# A minibinder against a Streptomyces family I36 peptidase inhibitor

The starting design was a 64-residue minibinder with three helices and a long C-terminal loop. It sat against the loops and strands of a peptidase inhibitor family I36 protein from Streptomyces, possibly one domain of the full protein.

Target sequence: MAANIVDLGHGDSVRLVVPGEKYVRDLATTRGPVTSSTAAHVCPTGDFCAYTAVNYGGREQRMGPCGKHPLDGSGWSGAGSWYNNQTQSWMVATMWGKNGEFVYRDNGPGSHDTHGNWAKVWSITNC

Starting design: NERRERRFSQALFELLLEATSKRESERVVEAFAARHGLSVKEVVRRFLSFNRRHTGELFGGPNR

The predicted pose of the binder on its target:
Amino acid sequence: MAANIVDLGHGDSVRLVVPGEKYVRDLATTRGPVTSSTAAHVCPTGDFCAYTAVNYGGREQRMGPCGKHPLDGSGWSGAGSWYNNQTQSWMVATMWGKNGEFVYRDNGPGSHDTHGNWAKVWSITNC
Amino acid sequence: NERRERRFSQALFELLLEATSKRESERVVEAFAARHGLSVKEVVRRFLSFNRRHTGELFGGPNR
């Protein structure tokens, strides 16, 4: 497990931003801050990834196994981003509110939003 | 018929929400396709087409 990745159990993990940096990176393979976002390079194949800042910036929560994944920690109160990098074409991700109300559902793998809004979202069912 | 497409897509979506692994979700789609006499490709095409038309609206919220 890389030093900036926290395992949440149940197949989820969080990749932390190095303090002072805008974008997550793989600490083992990068030598300094990433200066631009390329979501296809950072969200692992097979995961749905949610980001606390726009354009795939901020903290990354990776959601692998099918199920309902609560958004972990703080930072989910405003603008953010997400990328559906799952492999099976039917795997639409559904975003739920605090009381389980529907907020949004994407169009499956390849879907993304560089300027999403987390204000009403508490959890995501990735499959 | 949009009402028919809603029932079709909602039925599949509700089954998919219960899947606890990617393998199980595949079995759900395959069984659904077989039950309807359709290919998996056609099931997925209809499902995603309905989903795109209704982005922001949902069939089958969490309190079913």

Binder residues Leu16, Glu26, Val29 and Val44 surrounded the target's Trp90, to which binder Ser25 made a hydrogen bond. From helix 1, the binder's Phe13 and Leu17 lay on the target's strands. Binder Lys22 hydrogen-bonded to the backbone of target Gly46 and Gly64, while binder Asn51 and the tail beyond it followed the target from Phe102 to Asn107.

All structures and effects on binding here are a prediction model's estimates, and none was measured. Each mutant was made from the current lead, the best design up to that point. Residues belong to the binder unless marked as the target's.

## Leucine 48 to aspartate, glutamate 57 to leucine

The first mutant combined leucine 48 to aspartate with glutamate 57 to leucine. Predicted affinity for the target worsened greatly. Leu48, in helix 3, had grazed target Ser89, Val92 and Asn107, whereas Glu57 had no regular partner. The mutant could not be placed reliably. A charge beside the target's Val92 may have been costly to shield from water, but the swaps were not separated.

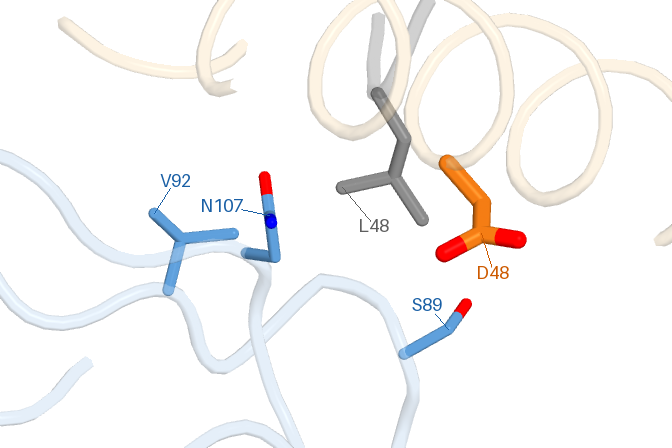
Leucine 48 to aspartate, with the old side chain in gray, the new one in orange and target Ser89, Val92 and Asn107 in blue. In every panel, a dashed line is a polar contact in that particular model; the text counts only contacts that most of the models share.

## Serine 21 to tryptophan, phenylalanine 47 to isoleucine

The predicted consequence of serine 21 to tryptophan with phenylalanine 47 to isoleucine was a large loss in complex formation. Ser21, in the loop before helix 2, had brushed target Cys66, and Phe47 in helix 3 had rested on target Val92. No dependable complex emerged. Crowding by the indole and the shorter reach of isoleucine were both plausible causes.

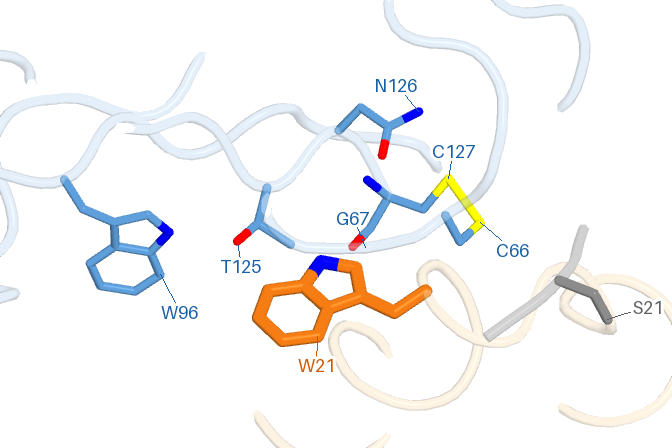
Serine 21 to tryptophan, laid onto the earlier design's pose near target Cys66, Trp96 and Cys127.

## Phenylalanine 13 to tyrosine, glycine 61 to phenylalanine

For phenylalanine 13 to tyrosine with glycine 61 to phenylalanine, the computed verdict was neutral. Phe13 had lain against target Thr94 and Arg105. Tyrosine, with its extra hydroxyl, hydrogen-bonded to that threonine, kept the arginine and reached target Val92. Position 61 in the tail found no lasting contact either way. Neither swap was kept.

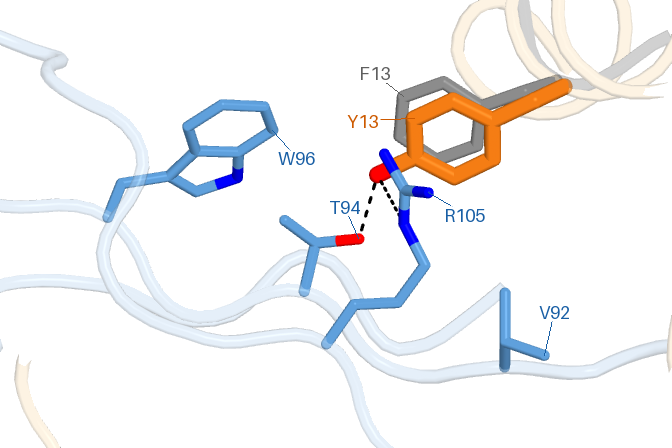
Phenylalanine 13 to tyrosine, with target Val92, Thr94, Trp96 and Arg105.

## Lysine 22 to alanine, threonine 55 to proline

Against the current lead, lysine 22 to alanine with threonine 55 to proline was predicted to lose heavily on binding. Lys22, in helix 2, had bonded to the two target glycines and leaned on target Met91, while Thr55 in the tail had met target Tyr104. The mutant's placement was uncertain. Alanine has no amine to offer backbone carbonyls, a possible cause, though proline's share could not be judged from this pair.

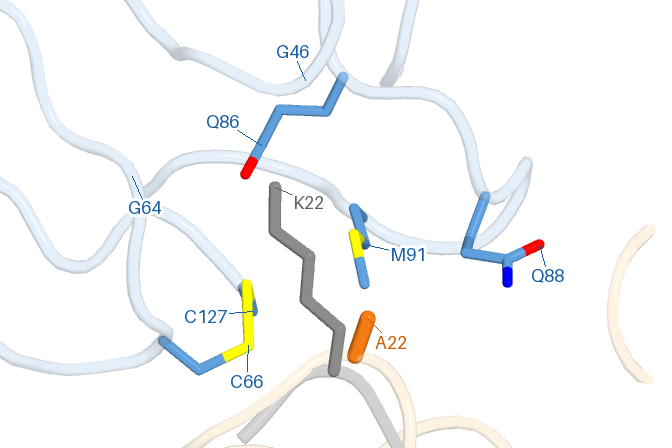
Lysine 22 to alanine, laid onto the earlier design's pose near target Gly46, Gly64 and Met91.

## Alanine 19 to methionine

Built into the current lead, alanine 19 to methionine greatly loosened predicted binding. Ala19, in the loop after helix 1, had only just reached target Cys66. With methionine the binder found no convincing position, which suggested too little room for a long side chain at this turn.

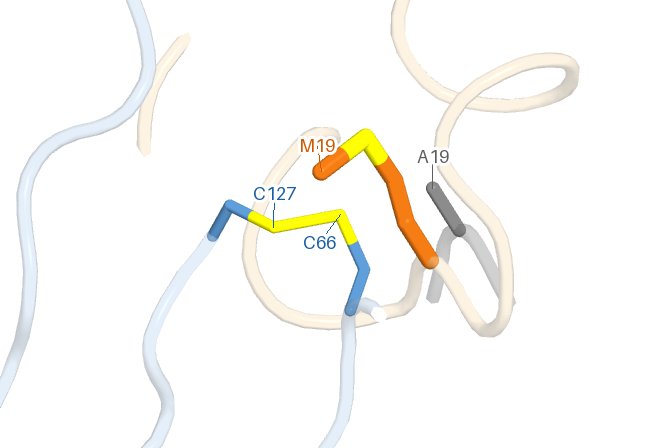
Alanine 19 to methionine, beside target Cys66 and Cys127.

## Glycine 56 to asparagine, phenylalanine 59 to methionine

This mutant carried glycine 56 to asparagine and phenylalanine 59 to methionine. Predicted affinity improved, and it became the current lead. Phe59 had lain on target Arg105, whereas the flexible Met59 settled on target Tyr104, which Thr55 released. Asn63 gained contact with target Gly116, and position 56 still had no consistent partner. The tail may have found a better fit, though neither swap could be credited alone.

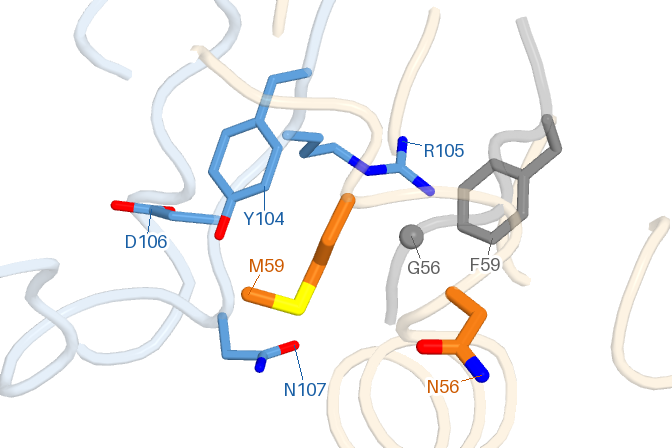
Phenylalanine 59 to methionine and glycine 56 to asparagine, with the old binder laid onto the new pose along target Tyr104 to Asn107.

## Threonine 20 to arginine, glutamate 57 to aspartate

Threonine 20 to arginine with glutamate 57 to aspartate made no real difference to modelled complex formation, and the lead stood. Loop position 20 skimmed target Cys66 with either side chain, and neither acid at 57 held on to the target. Thr55 regained target Tyr104 as Asn63 left target Gly116, perhaps an even trade.

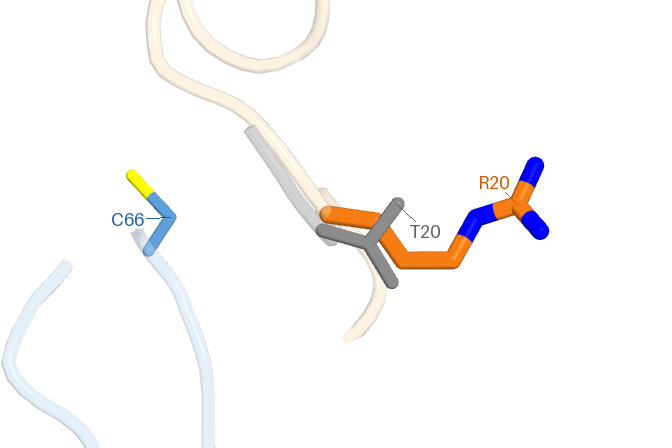
Threonine 20 to arginine, beside target Cys66.

## Asparagine 51 to isoleucine

For asparagine 51 to isoleucine, the computed verdict was a large loss. From helix 3, Asn51 had hydrogen-bonded to target Arg105, Asn107 and the backbone of Asp106. The mutant gave no trustworthy arrangement. An amide can both donate and accept hydrogen bonds and isoleucine's side chain can do neither, so it probably suited this polar stretch poorly.

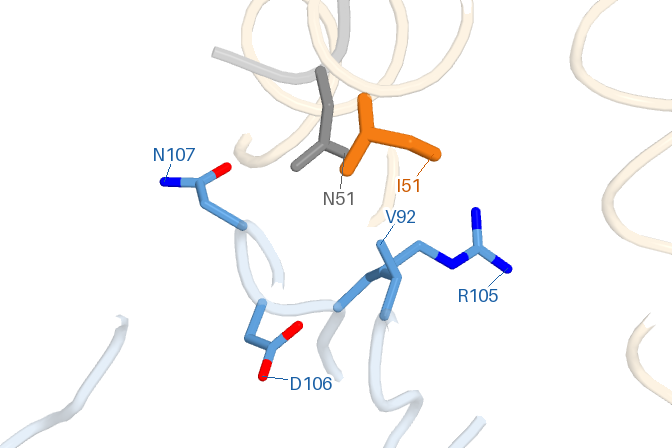
Asparagine 51 to isoleucine, with target Val92, Arg105, Asp106 and Asn107.

## Methionine 59 to leucine

Against the current lead, methionine 59 to leucine was predicted to tie on binding, so methionine stayed. Where Met59 had rested on target Tyr104, Leu59 lightly touched target Phe102, and Asn63 lost target Gly116. The tail seemed able to accommodate either hydrophobic side chain.

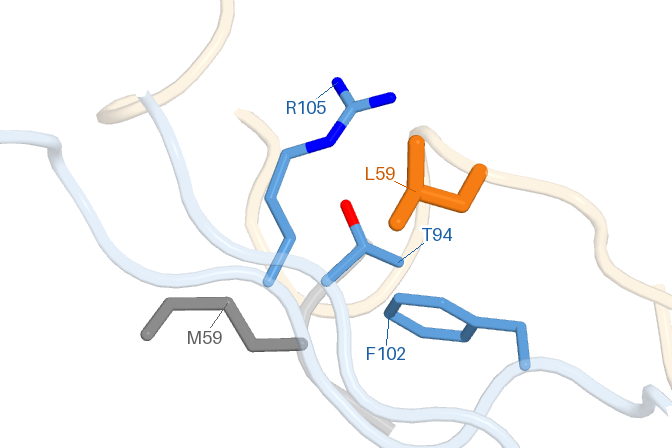
Methionine 59 to leucine, with the old binder laid onto the new pose near target Thr94, Phe102 and Arg105.

## Serine 25 to glutamate, glycine 60 to methionine

Introduced together, serine 25 to glutamate and glycine 60 to methionine sharply loosened predicted binding. Ser25 in helix 2 had hydrogen-bonded to target Trp90, and Gly60 in the tail had grazed target Val103 and Tyr104. The new complex was too uncertain to read. A longer, charged side chain may not have fitted beside the indole, although replacing glycine could also have disturbed the tail.

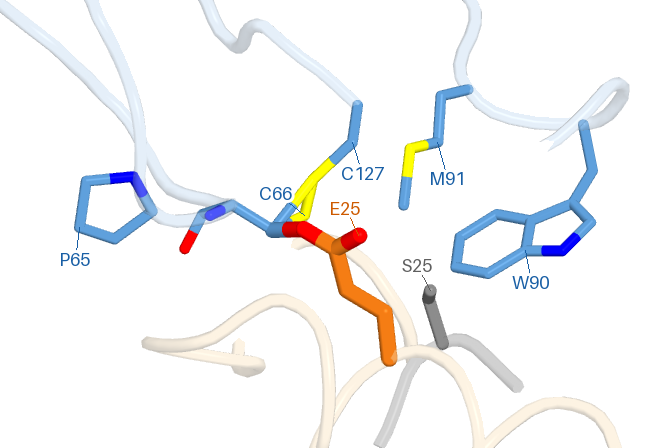
Serine 25 to glutamate, with target Pro65, Cys66, Trp90 and Met91.

## Lysine 22 to methionine, asparagine 63 to histidine

Next came lysine 22 to methionine with asparagine 63 to histidine. Predicted affinity worsened greatly. Met22 lay against target Gln88 and Met91 but lost the hydrogen bonds to the target glycines. Asn63 had bonded to target Asp113 and the backbone of target His115, a region His63 merely brushed. Pro62 also left target Tyr104. New packing by Ser25, Asn51 and Thr55 apparently could not repay the hydrogen bonds lost at both sites.

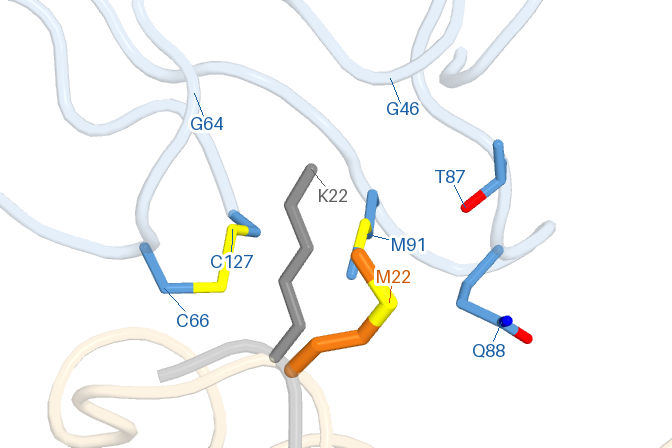
Lysine 22 to methionine, with target Gly46, Gly64, Gln88 and Met91.

## Leucine 16 to valine, glutamate 26 to phenylalanine

Leucine 16 to valine with glutamate 26 to phenylalanine brought a predicted loss in complex formation. Both helical positions touched target Trp90 before and after, and only Asn63's contact with target Gly116 disappeared, so the contacts explained little. Valine's shorter reach and weaker preference for helices may have contributed, as may the bulk of phenylalanine.

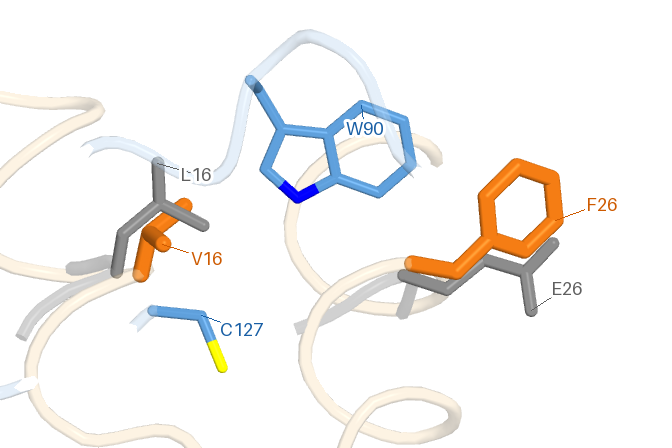
Leucine 16 to valine and glutamate 26 to phenylalanine, with target Trp90 and Cys127.

## Valine 44 to alanine

For valine 44 to alanine, the computed verdict was a gain, and this mutant became the current lead. Val44 in helix 3 had pressed on target Ser89 and Trp90, which alanine touched only lightly. No new contact accounted for the gain. The smaller residue may have eased crowding against the target loop, or steadied the helix.

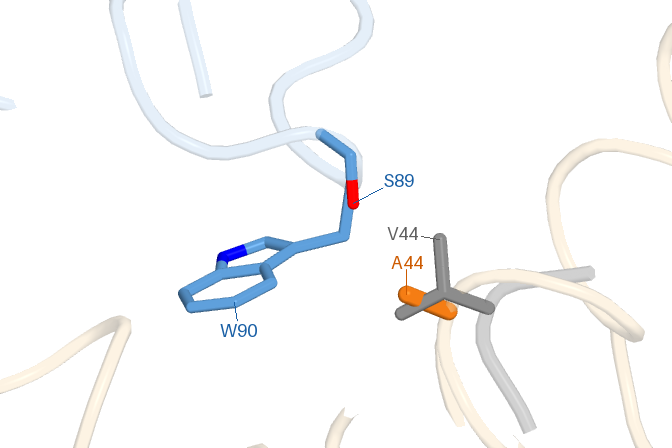
Valine 44 to alanine, beside target Ser89 and Trp90.

## Valine 29 to isoleucine, alanine 44 to glutamine

Against the current lead, valine 29 to isoleucine with alanine 44 to glutamine was expected to bind far more weakly. Val29 in helix 2 had sat against target Trp90, with Ala44 close by. No reliable binding mode remained. Both swaps added bulk around the same indole, so crowding by either was a reasonable explanation.

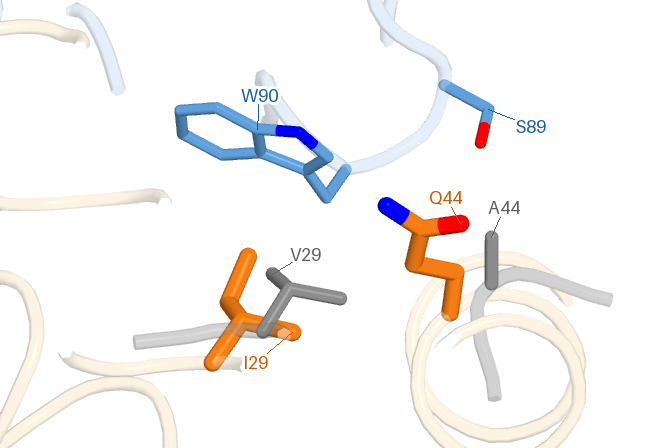
Alanine 44 to glutamine and valine 29 to isoleucine, with target Ser89 and Trp90.

## Threonine 20 to arginine

Placed alone in the current lead, threonine 20 to arginine preserved predicted binding and was not adopted. Both side chains made only glancing contact with target Pro65 and Cys66. Unlike its neighbour Ala19, this position probably let a long side chain extend into solvent.

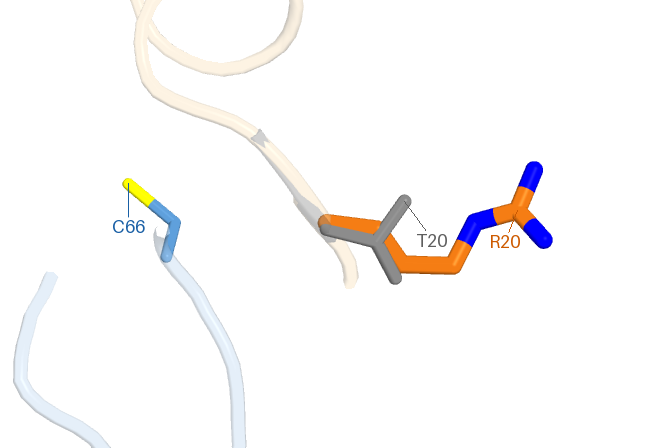
Threonine 20 to arginine, with target Cys66.

## Phenylalanine 47 to tyrosine

The single swap here was phenylalanine 47 to tyrosine. Predicted affinity worsened. The ring still lay on target Trp90 and Val92, but Asn51, a helical turn away, lost its hydrogen bond to target Asn107. The added hydroxyl may have been awkward in this nonpolar spot and disturbed its neighbour.

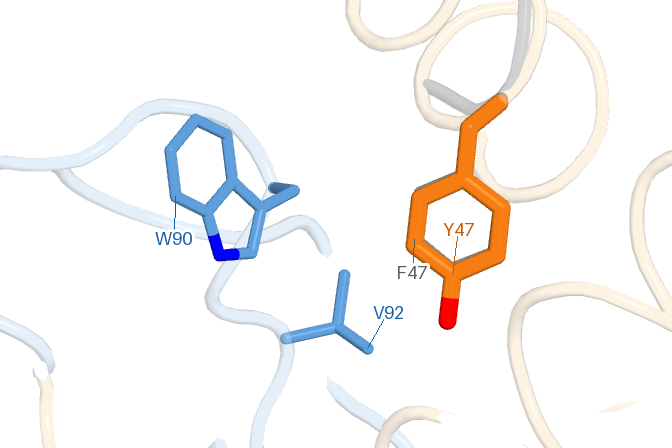
Phenylalanine 47 to tyrosine, beside target Trp90 and Val92.

## Threonine 55 to proline, methionine 59 to leucine

The predicted consequence of threonine 55 to proline with methionine 59 to leucine was a gain in complex formation, and both were carried forward. Thr55 and Met59 had by then been only loosely in touch with the target. Now the backbones of Pro55 and Leu58 hydrogen-bonded to target Arg105, Asn51 packed against that arginine, and Leu59 rested on target Phe102. Leu17 gave up target Trp96, and Arg52 left target Asn107.

Proline restricts the backbone and may have held the tail in a useful shape. Leucine alone had tied in an earlier lead, but proline was never tested alone, so the gain belonged to the pair. It also made the loss of Lys22 the likelier culprit in the earlier proline mutant.

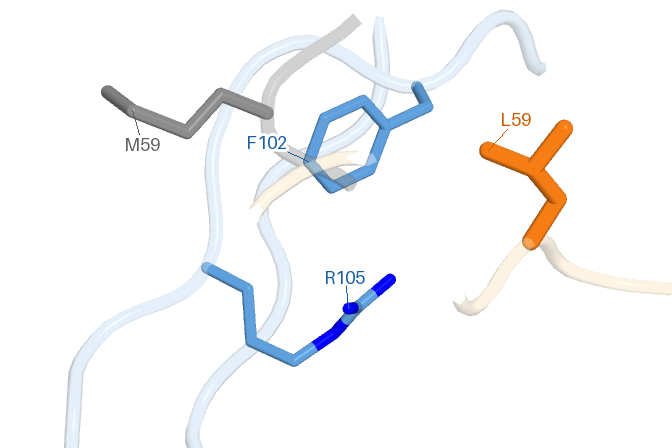
Methionine 59 to leucine, with the old binder laid onto the new pose near target Phe102 and Arg105.

## Lysine 22 to asparagine, leucine 58 to tyrosine

For lysine 22 to asparagine with leucine 58 to tyrosine, the computed verdict was a loss. Lys22 had hydrogen-bonded to target Gly46, Gly64 and Gln86, whereas the shorter Asn22 bonded to the backbone of target Cys66, as did Ser21. Tyr58 lay on target Trp96 and Phe102 but lacked Leu58's backbone bond to target Arg105. Among other shifts, Glu26 lost a hydrogen bond to target Gln88. The new contacts seemingly did not make up for the old, though either swap could have been responsible.

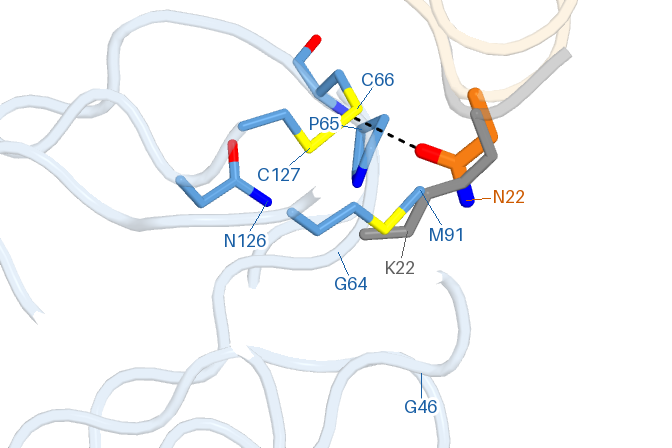
Lysine 22 to asparagine, with target Gly46, Gly64, Cys66 and Met91.

## The final design

The best design overall carried valine 44 to alanine, threonine 55 to proline, glycine 56 to asparagine and phenylalanine 59 to leucine, the last by way of methionine. It was predicted to bind far better than the start, and its interface was modelled with confidence.

Final sequence: NERRERRFSQALFELLLEATSKRESERVVEAFAARHGLSVKEVARRFLSFNRRHPNELLGGPNR

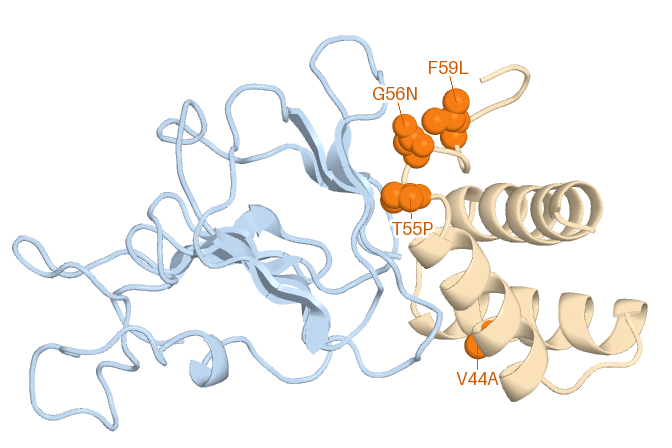
The final complex, with the target in pale blue, the binder in pale orange and side chains that differ from the start as orange spheres.

## What this target wants from a binder

The predictions favored a close but uncrowded pocket for the target's Trp90, formed by Leu16, Glu26, Val29, Val40, Ala44 and Phe47, with a hydrogen bond from Ser25. Alanine was preferred to valine at 44, and phenylalanine to tyrosine at 47. Nearby, an aromatic ring at 13 and leucine at 17 covered the target's strands.

They also favored two polar anchors: a long, charged lysine at 22 reaching the backbone of target Gly46 and Gly64, and an asparagine at 51 bonding to the backbone of target Asp106. Every mutant lacking Lys22 fared worse, although each carried a second swap. The preferred tail offered the backbone of Pro55 and Leu58 to target Arg105 and laid Asn56 and Leu59 on target Phe102. Position 20 tolerated arginine without benefit.

The clearest things to avoid, on these predictions, were a long side chain at 19, a hydrophobic replacement for Asn51 and a ring hydroxyl at 47. Paired swaps also cast suspicion on acidic residues at 25 or 48 and on extra bulk around the target's Trp90.